Client: What surface of the target does the binder cover?

Consultant: The target is a DUF6894 domain-containing protein from Shinella. The binder, a nanobody, covers one face of a helix, the neighboring strands and the loops around them. Every structure and outcome here is a computed prediction, with no experiment behind it.

Client: These are the sequences, each numbered sequentially rather than by an antibody scheme.

Target: MPKFYFHVRTAFTFHRDLEGSVLATMDMARQQAVAAAREILSHSVARGQTIDGRSFEIVNEDGVILEIISFMSAIRRG

Starting nanobody: QVQLVESGGGLVQVGGSLRLSCVVSGSISFIYIVGWYRQAPGKRREMVADIDLFGDADYAGSVKGRFTISRDNAKKTSYLQMNNVKPEDTGVYYCRLGSFGSYWGQGTQVTVSS

Each round edits the template, meaning the best design so far. What happens with Asp52Asn, Asp58Phe and Gly98Tyr in the nanobody?

Consultant: They are predicted to boost binding and become the template. In CDR3, Tyr98 reaches the target's Glu39, which glycine did not. In CDR2, Phe58 lies against the target's Arg47, as aspartate did, while Asn52 gives up a hydrogen bond to its His43. The added aromatic surface may outweigh that loss, though no edit is isolated.

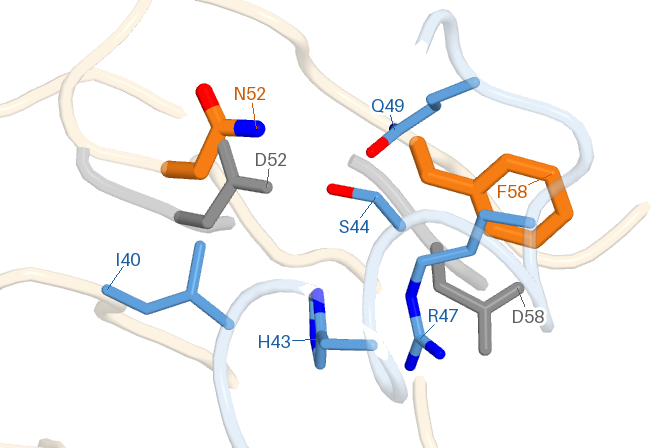
Asp52Asn and Asp58Phe near the target's His43, Ser44, Arg47 and Gln49, with old side chains gray, new ones orange and target residues blue. Only one of the repeated predictions is pictured each time, with dashes for its possible hydrogen bonds; the discussion ignores those that don't recur across predictions.

Client: What about Ser29Asp and Leu53Phe?

Consultant: The modelled interaction gets weaker. Ser29, in CDR1, hydrogen-bonds to the target's Asp17 and Ser21; aspartate loses both bonds and brings negative charge toward an acidic loop. Phe53 keeps leucine's contact with the target's His15 but loses Val8.

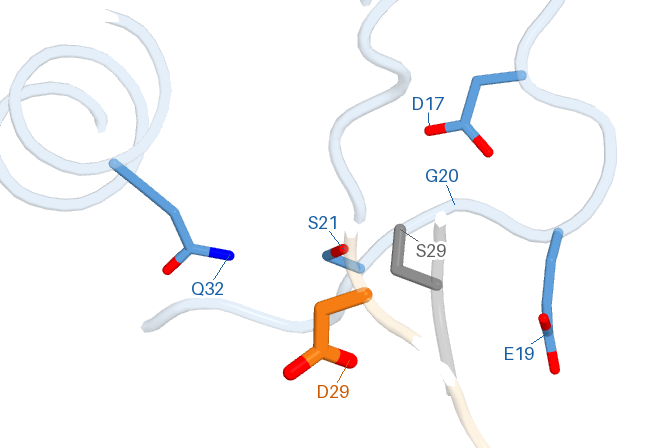
Ser29Asp beside the target's Asp17, Glu19 and Ser21.

Client: And Ser29Asp with Tyr98Arg and Gly101Leu?

Consultant: This is expected to be a much weaker binder. No reliable pose emerges, so new contacts cannot explain it. Ser29's hydrogen bonds and Tyr98's packing are both at stake, whereas Gly101 had no steady contact.

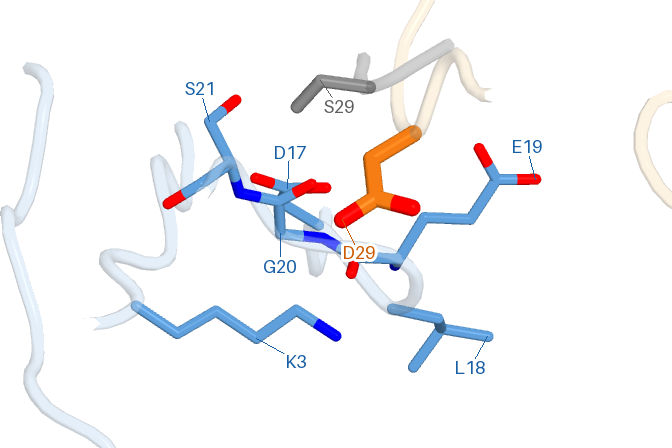
Ser29Asp near the target's Asp17 and Ser21, with the variant laid onto the template's pose.

Client: How do Phe30Met, Phe58Met and Tyr98Gly fare?

Consultant: They are predicted to diminish binding. Met30 trades the target's Val8 for His15 while keeping Asp17, and Met58 still meets its Arg47. Gly98 only grazes its Glu39. Losing three rings may cost too much packing surface.

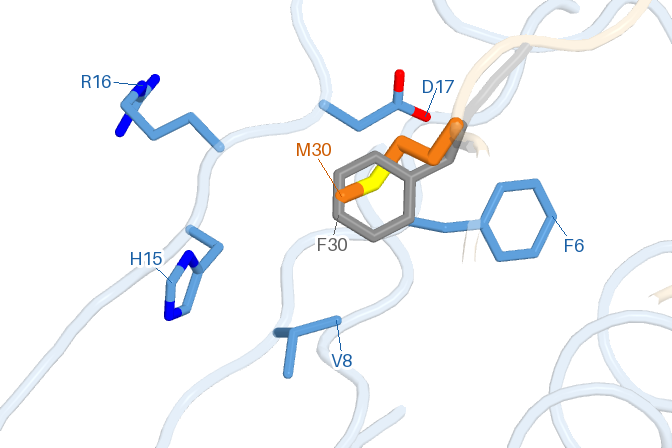
Phe30Met near the target's Val8, His15 and Asp17.

Client: Asp56Ile alone?

Consultant: Predicted binding is essentially unchanged, so the template stays. Isoleucine rests against the target's Gln49 just as aspartate did, and the binder's Asn52 gains a hydrogen bond to that glutamine. Position 56 apparently does not need its negative charge.

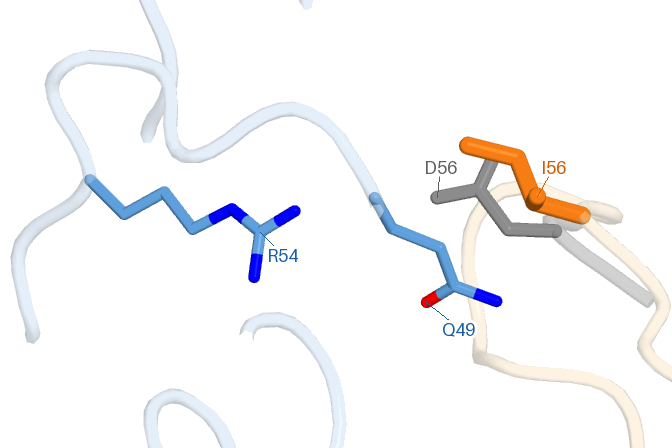
Asp56Ile beside the target's Gln49 and Arg54.

Client: What does Phe100Ile do?

Consultant: That variant is predicted to bind more weakly. Phe100, in CDR3, sits against the target's Phe6, Gln32 and Ala36. Isoleucine keeps the first two but exchanges Ala36 for the target's Phe56. Both side chains are hydrophobic, so a broad ring probably fits better than a shorter, branched chain.

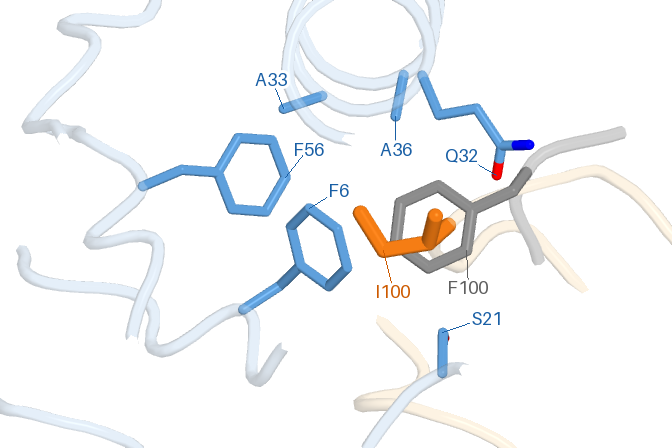
Phe100Ile among the target's Phe6, Gln32, Ala36 and Phe56.

Client: Tyr32Val, Phe54Lys and Gly101Lys?

Consultant: The modelled interaction gets far weaker, with no dependable pose. In the template, Tyr32 covers the target's Ala36 and Ile40, and Phe54 its Val8, Thr10, His15 and Arg54. Removing both rings and placing a positive charge near that arginine could undermine the interface.

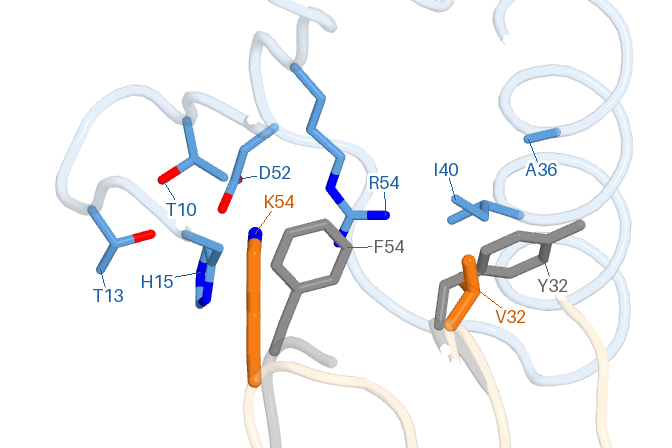
Phe54Lys and Tyr32Val near the target's His15, Ile40 and Arg54, with the variant laid onto the template's pose.

Client: What about Leu53Ile, Phe58Asp and Tyr98Gly?

Consultant: Expect a weaker binder. Ile53 preserves the contacts with the target's Val8 and His15, but Asp58 hardly reaches its Arg47, and Gly98 loses Glu39. That points tentatively to the missing rings, even though aspartate's charge might seem a natural match for arginine.

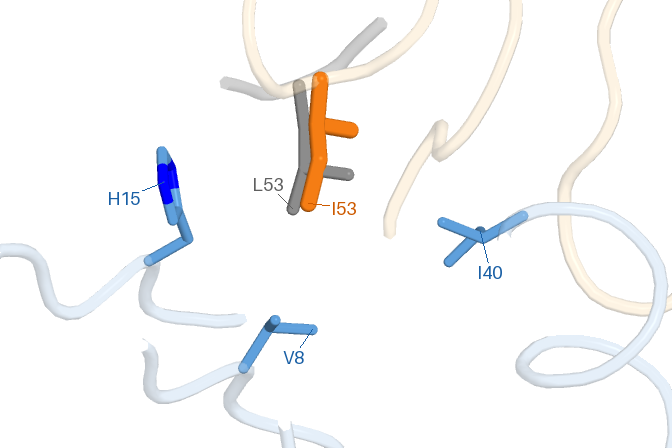
Leu53Ile beside the target's Val8, His15 and Ile40.

Client: Ser29Gln, Tyr32His and Asn52Arg?

Consultant: These are predicted to diminish binding sharply, and the binder cannot be placed with confidence. Asn52 contributed little contact, but an arginine there might be repelled by the target's Arg47. Replacing Ser29 and Tyr32 also risks established hydrogen bonds and helix packing.

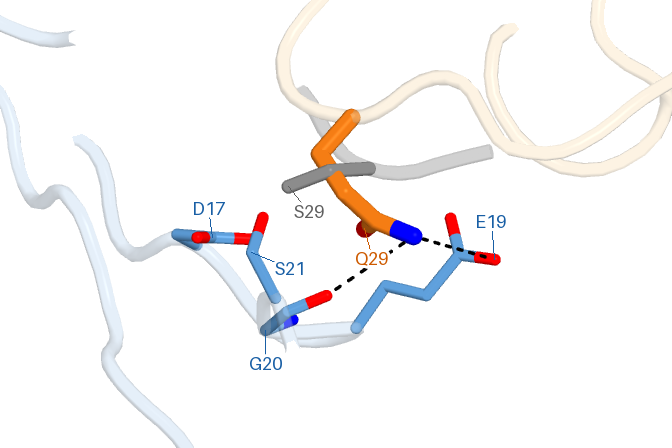
Ser29Gln near the target's Asp17, Glu19 and Ser21.

Client: How about Tyr32Ile, Leu53Val and Tyr98Arg?

Consultant: The design is predicted to bind more weakly, although Arg98 forms a salt bridge with the target's Glu39. Ile32 retains the target's Ala36 and Ile40, but the shorter Val53 loses Val8 and only brushes His15. The binder's Phe100 also leaves Ala36. The new charge pair seemingly cannot repay the lost packing.

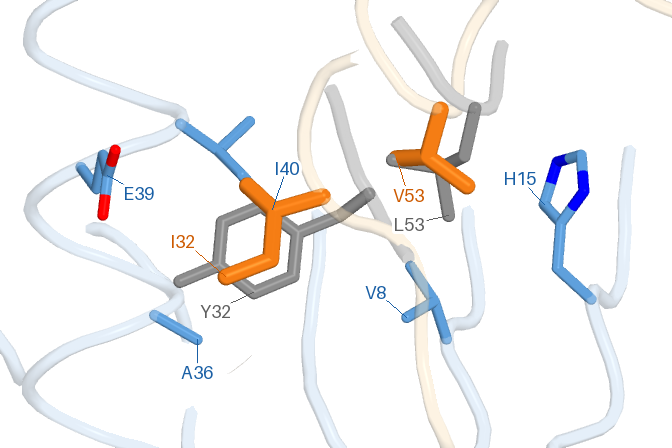
Tyr32Ile and Leu53Val near the target's Val8, His15, Ala36 and Ile40.

Client: Asp50Trp, Asp56Thr and Phe58Thr?

Consultant: This is expected to be a far weaker binder, with no trustworthy pose. Asp50, in CDR2, hydrogen-bonds to the target's His43 and forms a salt bridge with its Arg47. Bulky, neutral tryptophan cannot supply that charge pair, and Thr58 removes the ring beside the same arginine. Either could matter.

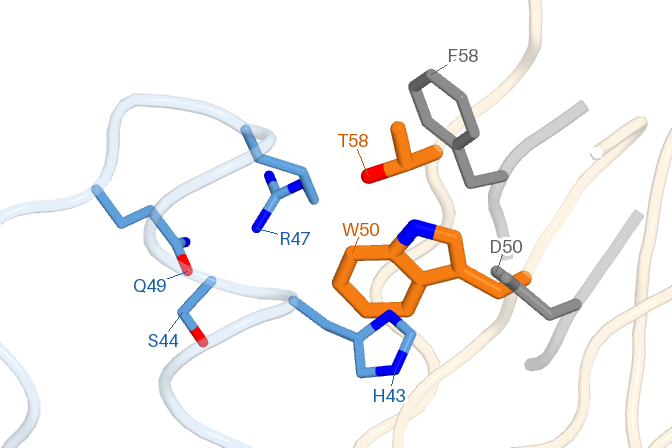
Asp50Trp and Phe58Thr near the target's His43, Arg47 and Gln49.

Client: And Phe30Tyr, Asp50Asn and Asn52Ser?

Consultant: The modelled interaction gets weaker. Tyr30 gains a hydrogen bond to the target's His15 but leaves Val8 and Asp17. Asn50 still touches the target's His43, without the hydrogen bond or the Arg47 salt bridge, and Ser52 makes no lasting contact. Since asparagine matches aspartate in size, position 50 may need the charge itself.

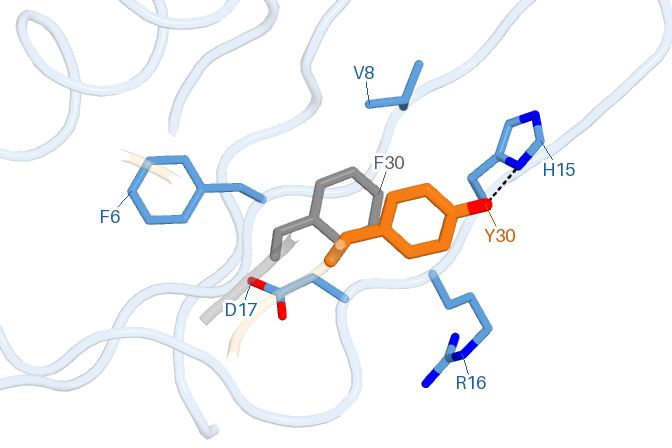
Phe30Tyr near the target's Val8, His15 and Asp17.

Client: Leu53Tyr by itself?

Consultant: It is predicted to diminish binding. Tyrosine hydrogen-bonds to the target's His15 but, like phenylalanine earlier, loses Val8. The binder's Asp50 also stops packing against the target's Arg47. Leucine's shape seems worth more here than an extra polar contact.

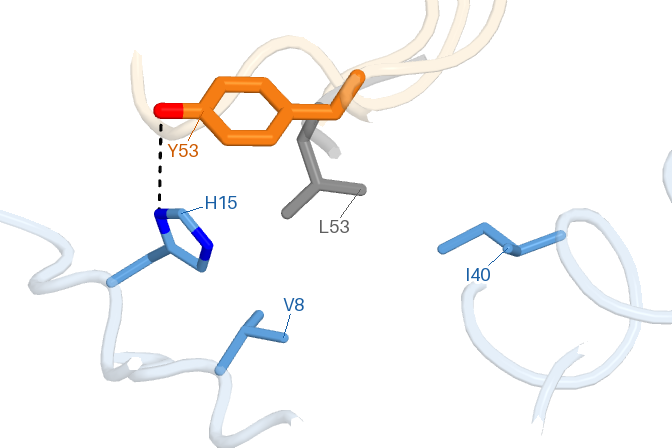
Leu53Tyr beside the target's Val8, His15 and Ile40.

Client: What about Ser29Phe, Phe30Gln and Ala57Val?

Consultant: This design is predicted to bind more tightly and becomes the template. Gln30 gives up the target's Val8 but hydrogen-bonds to the backbone of its His15 and Arg16. Val57 makes a backbone hydrogen bond to the target's Gln49, which alanine scarcely touched. Phe29 loses serine's bonds and merely skims the loop, so the gain plausibly comes from the other two.

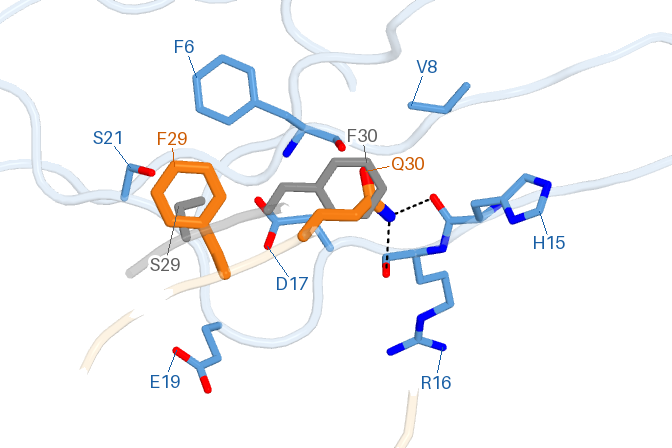
Phe30Gln and Ser29Phe near the target's His15, Arg16, Asp17 and Ser21.

Client: Tyr32Thr, Phe54Glu and Val57Ser?

Consultant: The modelled interaction gets much weaker, and the binder shifts. Thr32 loses tyrosine's contacts, by now the target's Ile40 and Phe56, and Ser57 loses the backbone bond to its Gln49. Glu54 pairs with the target's Arg54 but abandons Val8, Thr10 and His15. One salt bridge looks a poor substitute for that coverage.

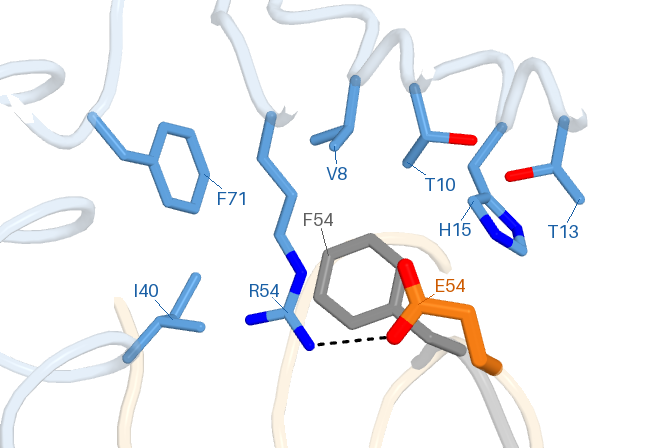
Phe54Glu among the target's Val8, Thr10, His15 and Arg54.

Client: Leu53Asp, Tyr98Trp and Phe100Val?

Consultant: They are predicted to diminish binding greatly, again with a shifted pose. Asp53 leaves the target's Val8 and His15 for a salt bridge with its Arg54, and the binder's Phe54 loses Val8 and Thr10. Trp98 hydrogen-bonds to the target's Glu39, but it and Val100 both lose Ala36. Polar gains again seem to come at the expense of packing.

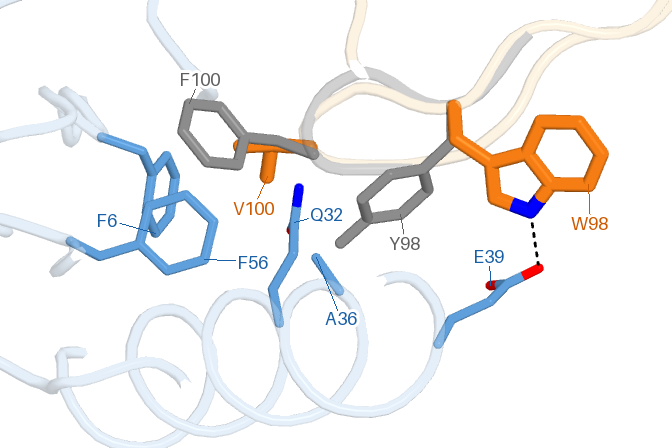
Phe100Val and Tyr98Trp near the target's Phe6, Ala36 and Glu39, with the old binder laid onto the new pose.

Client: How do Val34Ile and Asp56Gln fare?

Consultant: The result is expected to be a stronger binder and is the new template. Gln56 keeps the target's Gln49, replaces aspartate's salt bridge to Arg54 with a hydrogen bond, and reaches the backbone of Thr50. A longer amide may serve this loop better. Neither residue at position 34 makes steady contact, though an indirect effect is possible.

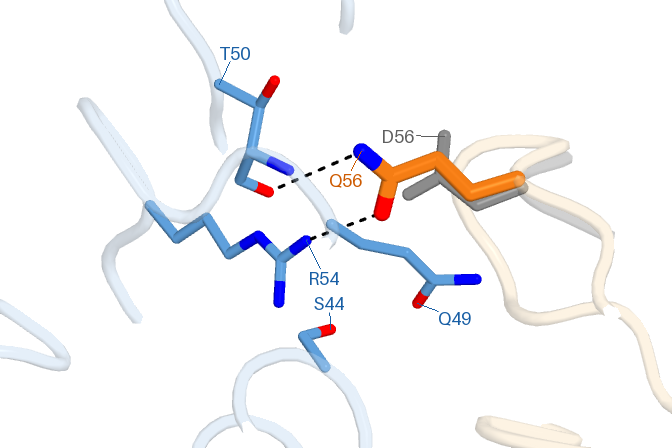
Asp56Gln beside the target's Gln49, Thr50 and Arg54.

Client: And Phe29Ser?

Consultant: The modelled interaction gets stronger, so the edit is kept. Phenylalanine leaned on the target's Glu19; serine restores the hydrogen bond to its Asp17, and the binder's Gln30 now packs against the target's His15. This suggests Phe29 was a liability carried along by its companion edits.

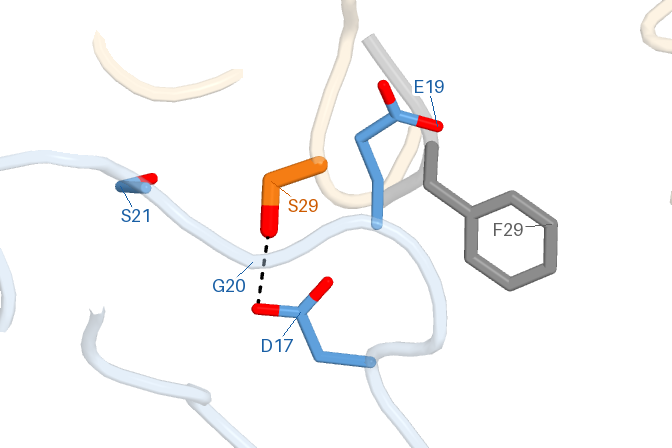
Phe29Ser near the target's Asp17 and Glu19, with the old binder laid onto the new pose.

Client: Ile28Val, Arg96Phe and Phe100Tyr?

Consultant: Predicted binding stays about the same, and the template stands. Position 28 only grazes the target's Glu19 either way, and position 96 has no steady contact before or after. Tyr100 keeps the target's Phe6, Gln32 and Ala36, consistent with the ring being what matters.

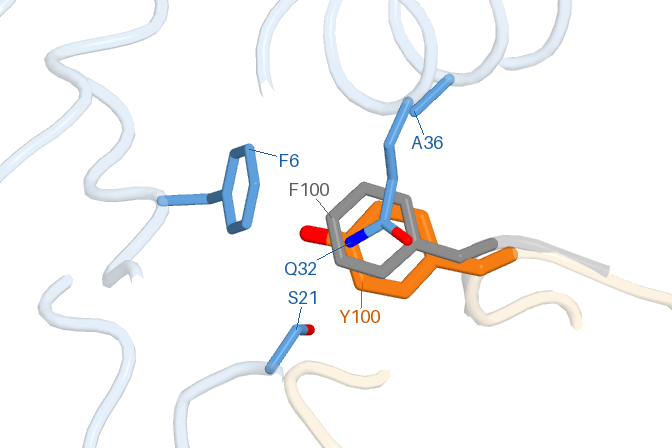
Phe100Tyr among the target's Phe6, Gln32 and Ala36.

Client: Which design is best overall?

Consultant: The current template, which has a confidently modelled interface and is predicted to bind far more tightly than the start. It carries Phe30Gln, Val34Ile, Asp52Asn, Asp56Gln, Ala57Val, Asp58Phe and Gly98Tyr.

Final nanobody: QVQLVESGGGLVQVGGSLRLSCVVSGSISQIYIIGWYRQAPGKRREMVADINLFGQVFYAGSVKGRFTISRDNAKKTSYLQMNNVKPEDTGVYYCRLYSFGSYWGQGTQVTVSS

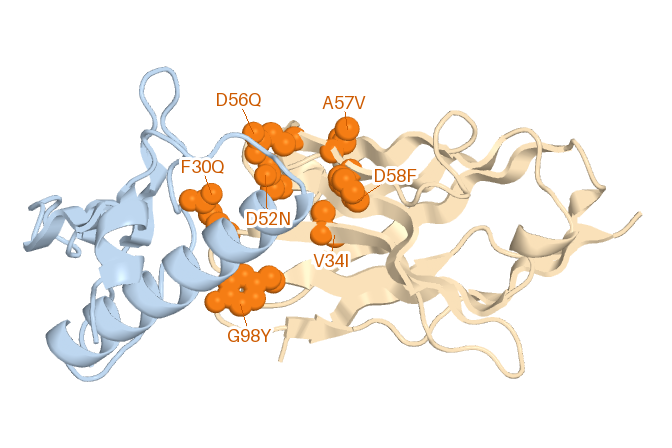
The whole final complex, with the target pale blue, the binder pale orange and side chains that differ from the start as orange spheres.

Client: So what does this target want from a binder?

Consultant: The predictions favor well-fitted hydrophobic packing bordered by hydrogen bonds. On the binder, that means Leu53 and Phe54 over the target's Val8 and His15, Tyr32 against its Ile40 and Phe56, Tyr98 by its Ala36 and Glu39, and an aromatic ring at 100 against its Phe6, Gln32 and Ala36. The target's Arg47 is best served by Asp50, which also bonds to the target's His43, with Phe58 alongside.

Around the edges, they favor a small hydroxyl at binder position 29 for the target's Asp17, glutamines at 30 and 56 that reach target backbone, and Val57 beside the target's Gln49. They disfavor acidic or bulky residues at 29, rings at 53, losing the charge at 50, and trading hydrophobic contacts for salt bridges. The preferences at 29, 53 and 100 rest partly on single edits; the others come from combinations and are less certain.